The starting design is a 65-residue minibinder that lays two helices against the strands and adjoining loops of a bacterial multi-ubiquitin domain-containing protein.

Target sequence: MEHKNDSSKDHGNGHNKVYVIVVNGREKEWNKKEISFKEVVILAFGSYQENNRTCYTVTYTRGNNHKPQGSMVVGDTIRIKHKMIFNVTATDKS

Starting design: SSSKERKQIKKQYEQHRKMLKEAKAKLKKLKKNGTKKAKEEAELIEEYIRQLKQQIAKLKKKLQS

This is the structural model for those sequences.
Amino acid sequence: MEHKNDSSKDHGNGHNKVYVIVVNGREKEWNKKEISFKEVVILAFGSYQENNRTCYTVTYTRGNNHKPQGSMVVGDTIRIKHKMIFNVTATDKS
Amino acid sequence: SSSKERKQIKKQYEQHRKMLKEAKAKLKKLKKNGTKKAKEEAELIEEYIRQLKQQIAKLKKKLQS
């Protein structure tokens, strides 16, 4: 009984909502109400280069009413909206 | 100087152009599919294409100035 999934009621504390977002033309599922710059890059490419040799850009549309489109810089976190669309690039600085 | 910055902007511009080409190809396939799911995905890809075109235009202006 105690090993049952969280389908029972008590706890509804977790984020049960799953967002569908588009990252570089591919649908992704996201289960948190926010997403960081690094997390978007990882969704796009599968990894994030921690060194200073890669330049990432992140832009989005279909964002929340306060900022329906924009860009993100390193360290940014924004609220997710269902069917938000992200455009991510990675370029070598060399 | 802005030479290094312009080189980086040119790389971003070329990457966006490649992404646009790929997105257009994906849209064509989705429209041939014709299922309800494919039609819904096509709408999102059309919005993605519009975003790519806007970014390409912004990058092109930076390269021209």

All structures and binding outcomes here are predictions, with no experimental measurements behind them.

On binder helix 1, Q8, K11 and Q15 hydrogen bond to the target's C-terminal stretch, from A90 to S94. Further along, H16 bonds to target N87 and K26 to the backbone of target G25. On helix 2, L44 rests against target V22 and K83, I45 against target G25, and Y48 against target N24, G25, I85 and N87. Binder E47 forms a salt bridge with target R62, Q51 hydrogen bonds to target T59, and E41 sits near the like-charged target E27. This design is the first incumbent, and all changes are made in the binder.

## Variant 1: K26Y, L44T

K26Y with L44T is evaluated for its effect on binding, and the predicted call is neutral. Y26 gives up the bond to target G25 and leans on target R26. T44 still touches target V22 and now hydrogen bonds to target K83. Elsewhere, binder K11 stops packing against target T91 and binder E47 loses its salt bridge. Gains and losses may cancel, and neither change is kept.

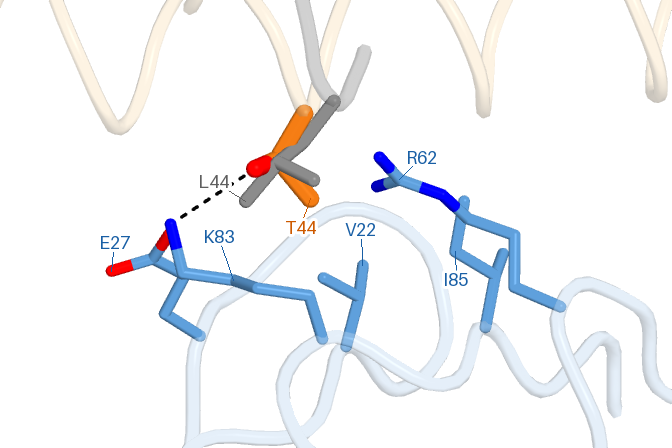
L44T near target V22, E27, R62, K83 and I85, with the old side chain gray, the new one orange and target residues blue. These views use one predicted model apiece and draw its polar contacts as dashes; the text goes by what most predictions agree on, which may be fewer bonds.

## Variant 2: H16W

The H16W variant shows greatly reduced predicted binding. Histidine on helix 1 hydrogen bonds to target N87, whereas the tryptophan design cannot be placed reliably on the target. The fused rings may be too bulky for this spot. H16 stays.

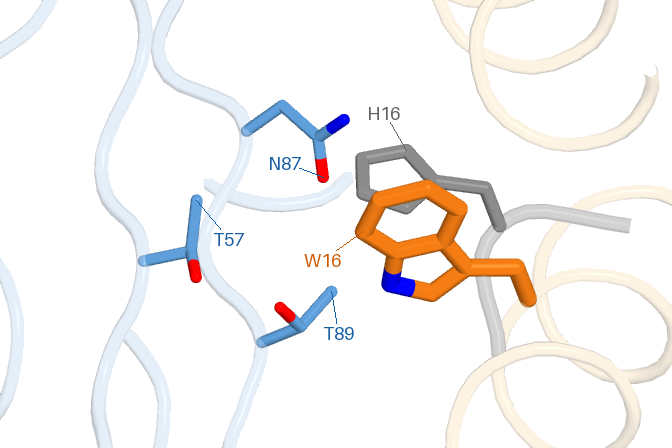
H16W beside target T57, N87 and T89.

## Variant 3: K11H, Y48N

Should K11H and Y48N be adopted, the target is expected to be held far more weakly. K11 reaches the backbone of target D92 and S94, while Y48 covers the patch around target G25 and I85. The variant has no dependable binding geometry and is dropped. Losing the large ring is a plausible cause, but the changes cannot be separated.

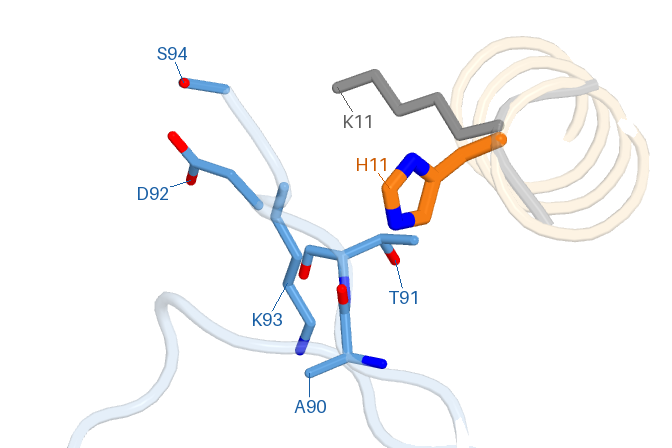
K11H overlaid on the incumbent's pose, with target A90 through S94.

## Variant 4: K11R, E41R

K11R and E41R are evaluated together, and the computed call is strongly unfavorable. R11 retains the backbone bonds to target D92 and S94 but no longer packs against target T91. On helix 2, R41 replaces a like-charge pairing with a salt bridge to target E27. These reasonable-looking contacts do not explain so large a loss. The incumbent stands.

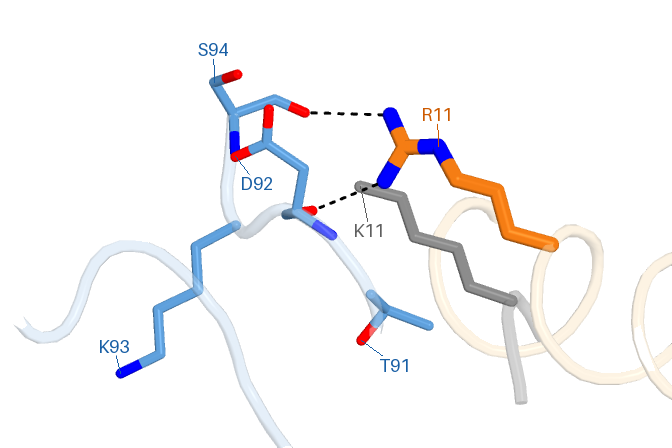
K11R beside target T91, D92, K93 and S94.

## Variant 5: L44K

The L44K variant shows sharply reduced binding in the prediction. Leucine on helix 2 nestles against target V22 and K83; with lysine, no trustworthy pose emerges. A positive charge probably sits poorly between a hydrophobic valine and another lysine. L44 is retained.

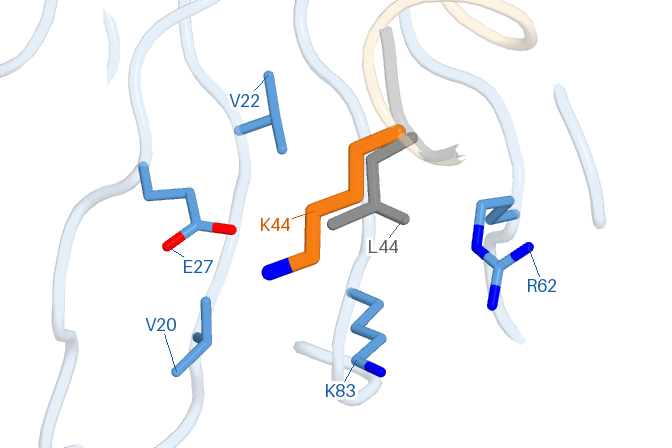
L44K overlaid on the incumbent's pose, with target V20, V22, E27, R62 and K83.

## Variant 6: Y48F

Should Y48F be adopted, the target is predicted to be held more weakly. Phenylalanine touches the same target residues as tyrosine, N24, G25, I85 and N87, and binder M19 gains contact with target N24. The hydroxyl appears to matter, although the contacts do not show why. Tyrosine stays.

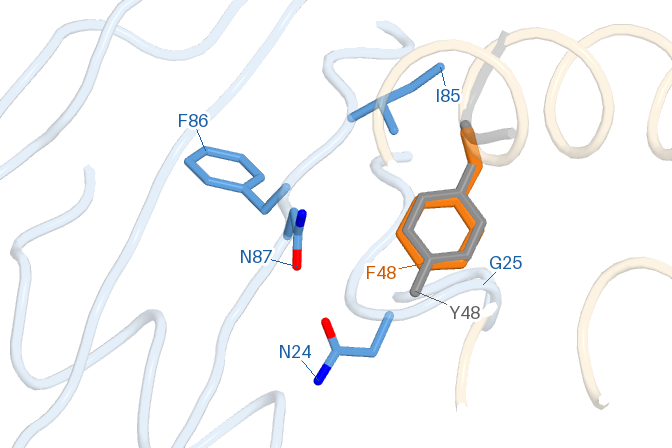
Y48F among target N24, G25, I85, F86 and N87.

## Variant 7: H16Y

H16Y is evaluated for its effect on binding, and the modelled call is neutral. The bond to target N87 gives way to packing against target T89. Nearby, binder Q12 gains hydrogen bonds to target T57 and T89, which may compensate. The position seems to accommodate a single ring better than tryptophan's two, but the incumbent is unchanged.

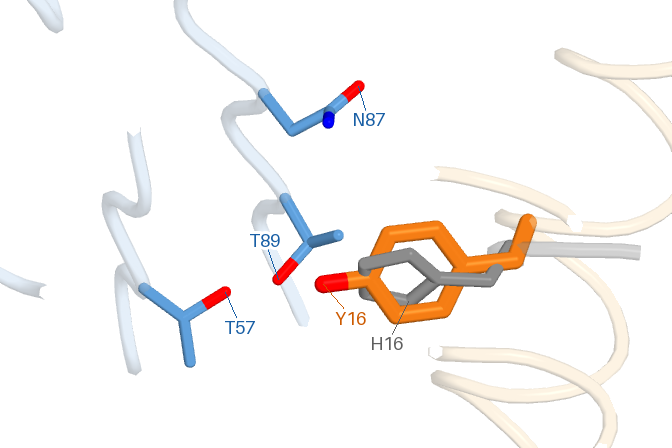
H16Y beside target T57, N87 and T89.

## Variant 8: Q54M

The Q54M variant shows essentially unchanged predicted binding. Q54 on helix 2 has no persistent partner, and methionine only grazes target Q69. The position is probably too peripheral for the added hydrophobic surface to count, and the change is not kept.

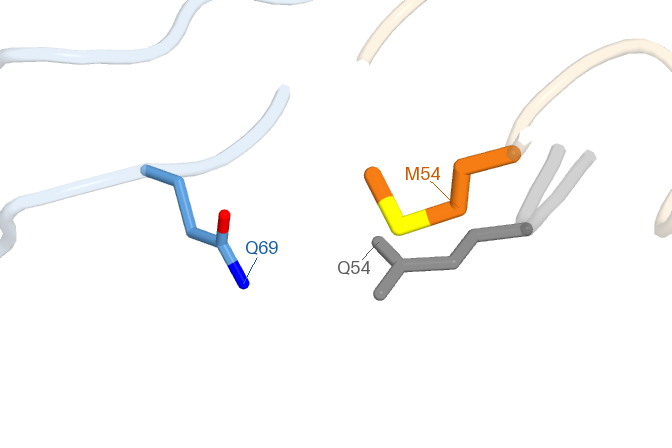
Q54M with target Q69.

## Variant 9: K7Y, L44R

Should K7Y and L44R be adopted, a far weaker hold on the target is expected. The binder moves to a different pose. Where K7 brushes target S94, Y7 lies against target N52, and R44 has no lasting contact in place of leucine's packing. The result echoes L44K, though K7Y may share responsibility. Both are discarded.

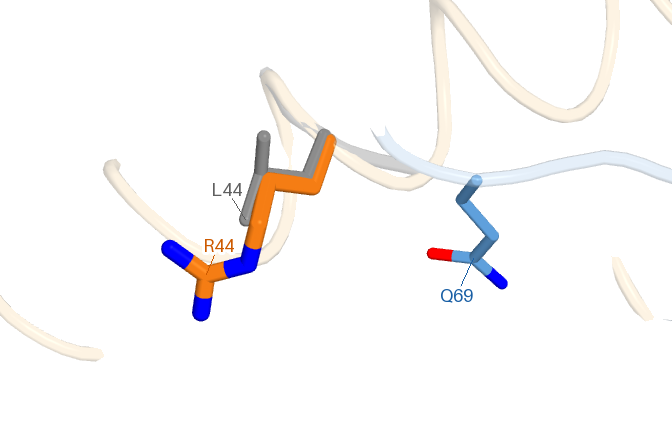
L44R with target Q69, the old binder superimposed on the new pose.

## Variant 10: E47I, Y48F

E47I with Y48F is evaluated, and the predicted call is unfavorable. I47 lies against target R62 and I85 but cannot form the salt bridge. F48 keeps the ring's contacts, while binder H16 and M19 gain packing against target T89 and N24, respectively. Y48F alone already does worse, so the loss cannot be assigned to E47I. Neither goes forward.

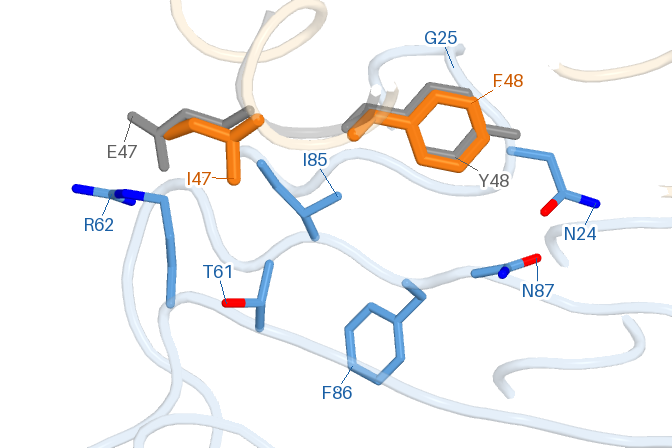
Y48F and E47I with target N24, G25, T61, R62, I85 and N87.

## Variant 11: E47N, L52F

The variant carrying E47N and L52F shows greatly reduced computed binding. Asparagine lacks the charge that pairs with target R62, and phenylalanine enlarges a helix 2 residue that only skims target N87. Either could be disruptive, and the resulting pose is too uncertain to tell. The incumbent remains.

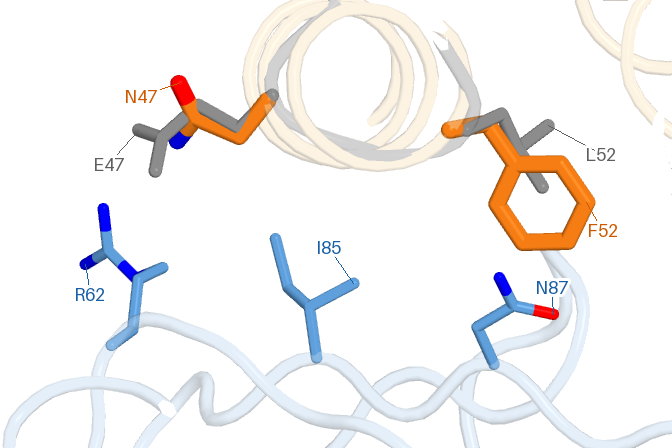
E47N and L52F overlaid on the incumbent's pose, with target R62, I85 and N87.

## Variant 12: E47R, Q51W

Should E47R and Q51W be adopted, the target is predicted to be held much more weakly. No reliable complex emerges. In the incumbent's geometry, R47 would face the like charge of target R62, and W51 would put a large ring where glutamine meets target T59 and T61. Repulsion and crowding are both plausible, and the pair is dropped.

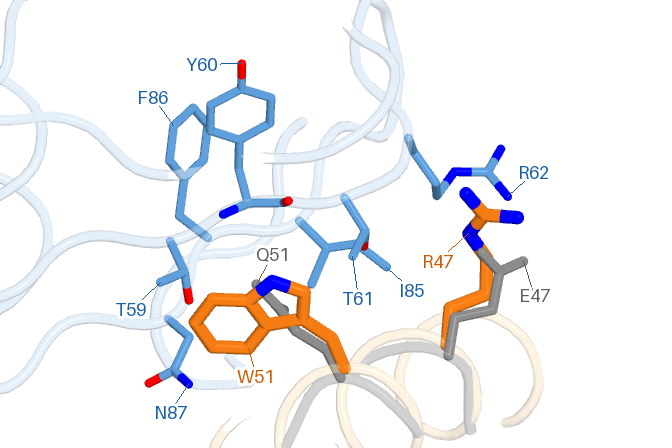
Q51W and E47R overlaid on the incumbent's pose, with target T59 through R62 and I85 through N87.

## Variant 13: I45T

I45T is evaluated for its effect on binding, and the computed call is unfavorable. Isoleucine on helix 2 covers target G25, whereas threonine makes no consistent contact. Glycine leaves the loop backbone exposed, and the smaller, more polar side chain probably cannot cover it. I45 stays.

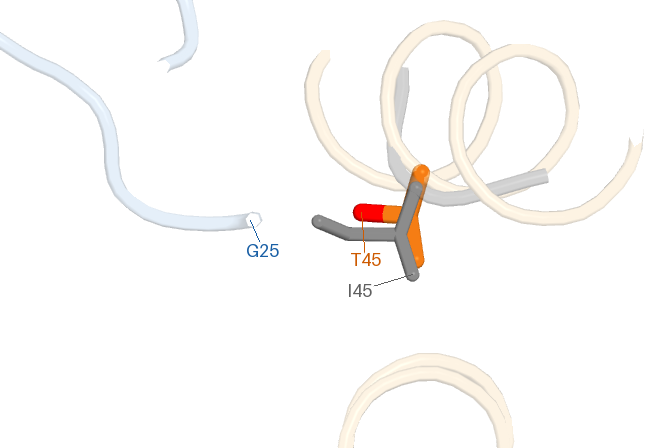
I45T with target G25.

## Variant 14: L44E, E47M

The variant with L44E and E47M shows much reduced predicted binding. The binder again shifts pose: E44 leaves target V22 and K83 and scarcely reaches target V74, while M47 meets target N52 instead of R62. Removing a hydrophobic contact and a salt bridge together may unseat helix 2. Neither change is kept.

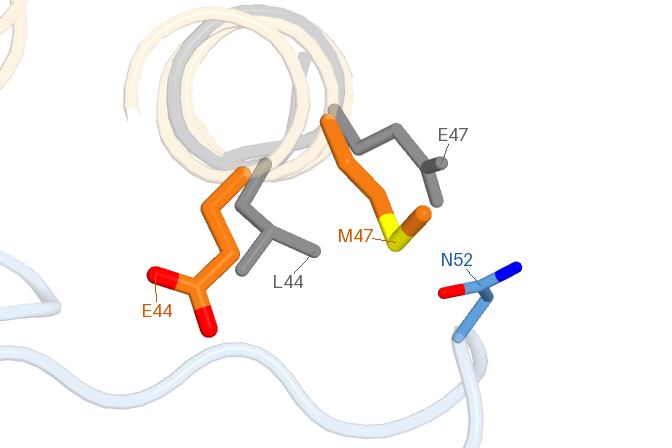
L44E and E47M with target N52, the old binder superimposed on the new pose.

## Variant 15: Q8D

Should Q8D be adopted, the target is expected to be held more weakly. Glutamine on helix 1 hydrogen bonds to target T91, and aspartate finds no stable partner. It may be too short, and its charge may be unwelcome near target D92. Q8 is retained.

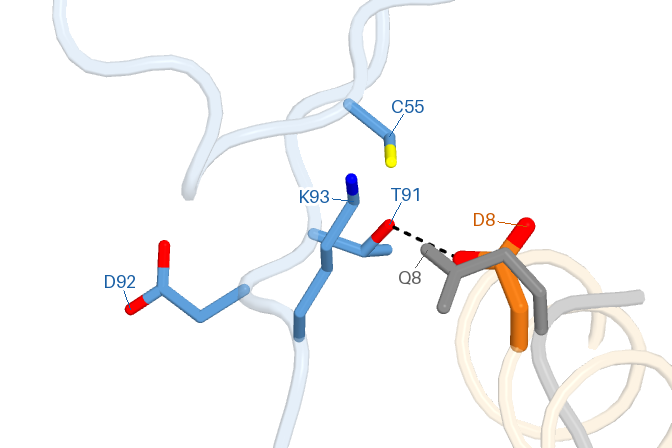
Q8D with target C55, T91, D92 and K93.

## Variant 16: K11Q

K11Q is evaluated for its effect on binding, and the predicted call is favorable. Glutamine keeps the packing against target T91 and the backbone bond to target D92, losing the bond to target S94. No new contact explains the gain; perhaps a shorter, neutral amide suits this stretch of backbone better than a flexible lysine. This variant becomes the incumbent.

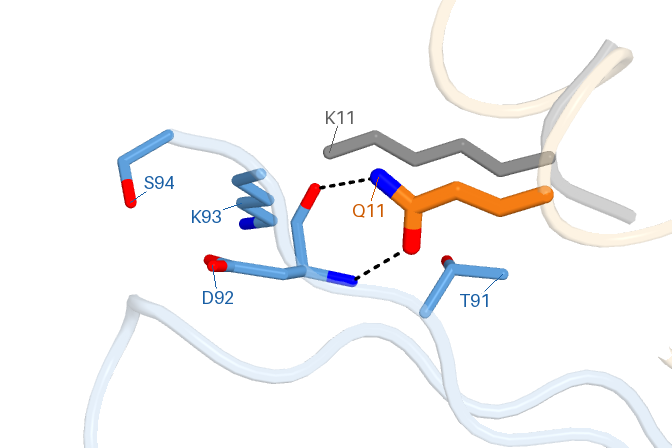
K11Q beside target T91, D92, K93 and S94.

## Variant 17: Q12K, Q51M

The variant adding Q12K and Q51M shows improved predicted binding over the K11Q incumbent. Q12 only brushes the target, whereas K12 hydrogen bonds to target T57 and lies along target T91. M51 trades glutamine's bond to target T59 and contact with T61 for packing against target T59, Y60 and N87. Binder Q8 also gains a backbone bond to target D92, and M19 meets target N24.

Lysine's reach and methionine's pliable, nonpolar chain may both improve the fit to the strands, but neither is tested alone. Both are carried forward.

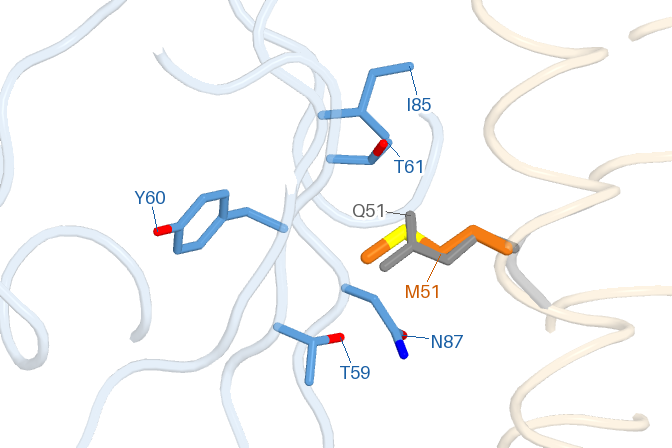
Q51M among target T59, Y60, T61, I85 and N87.

## Variant 18: Q8M, E47N

Should Q8M and E47N be adopted, the target is predicted to be held far more weakly than by the new incumbent. Methionine cannot reproduce Q8's hydrogen bonds to target T91 and D92, and asparagine cannot form a salt bridge with target R62. The binder has no convincing placement, possibly because each helix loses a polar anchor. The incumbent stands.

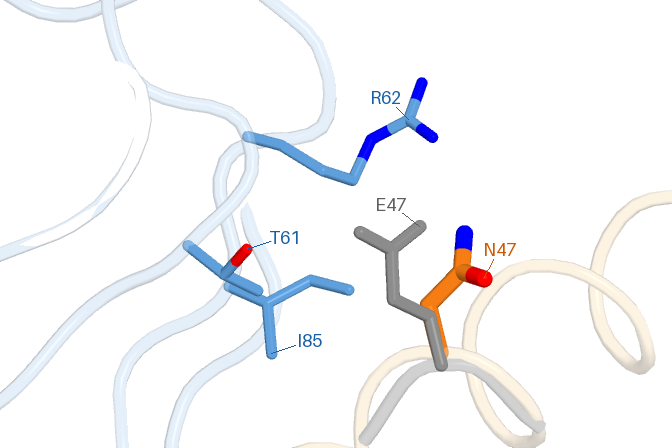
E47N overlaid on the incumbent's pose, with target T61, R62 and I85.

## The resulting design

The best design is variant 17, carrying K11Q, Q12K and Q51M. Its predicted binding is far better than the starting design's, and its interface is modelled with confidence.

Final sequence: SSSKERKQIKQKYEQHRKMLKEAKAKLKKLKKNGTKKAKEEAELIEEYIRMLKQQIAKLKKKLQS

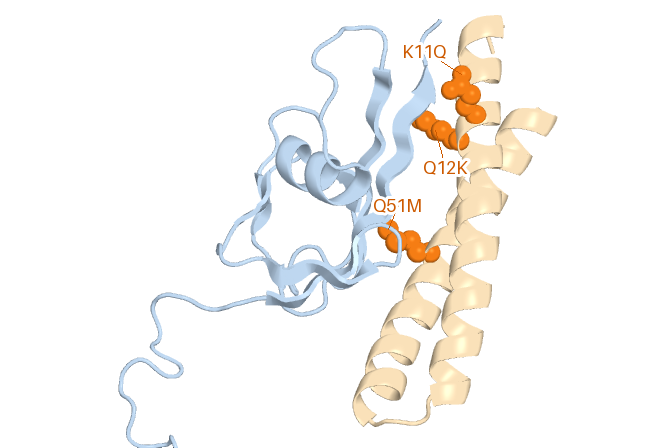
The whole final complex, with the target pale blue, the binder pale orange and side chains that differ from the start as orange spheres.

## What this target wants

Along binder helix 1, the predictions favor polar side chains long enough to hydrogen bond with the target's last strand. Glutamines at 8, 11 and 15 engage target A90 through D92, and at 11 glutamine does better than lysine. Position 16 accepts histidine or tyrosine.

On helix 2, they favor hydrophobic packing with a salt bridge alongside: leucine at 44 against target V22, isoleucine at 45 over target G25, tyrosine at 48 across target N24, G25 and I85, and glutamate at 47 facing target R62. Every variant that replaces E47 does worse, though each includes another change. Methionine at 51, against target T59 and Y60, is favored jointly with lysine at 12, which reaches target T57.

The predictions argue against charge at binder position 44, tryptophan at 16, aspartate at 8, threonine at 45 and removal of the Y48 hydroxyl.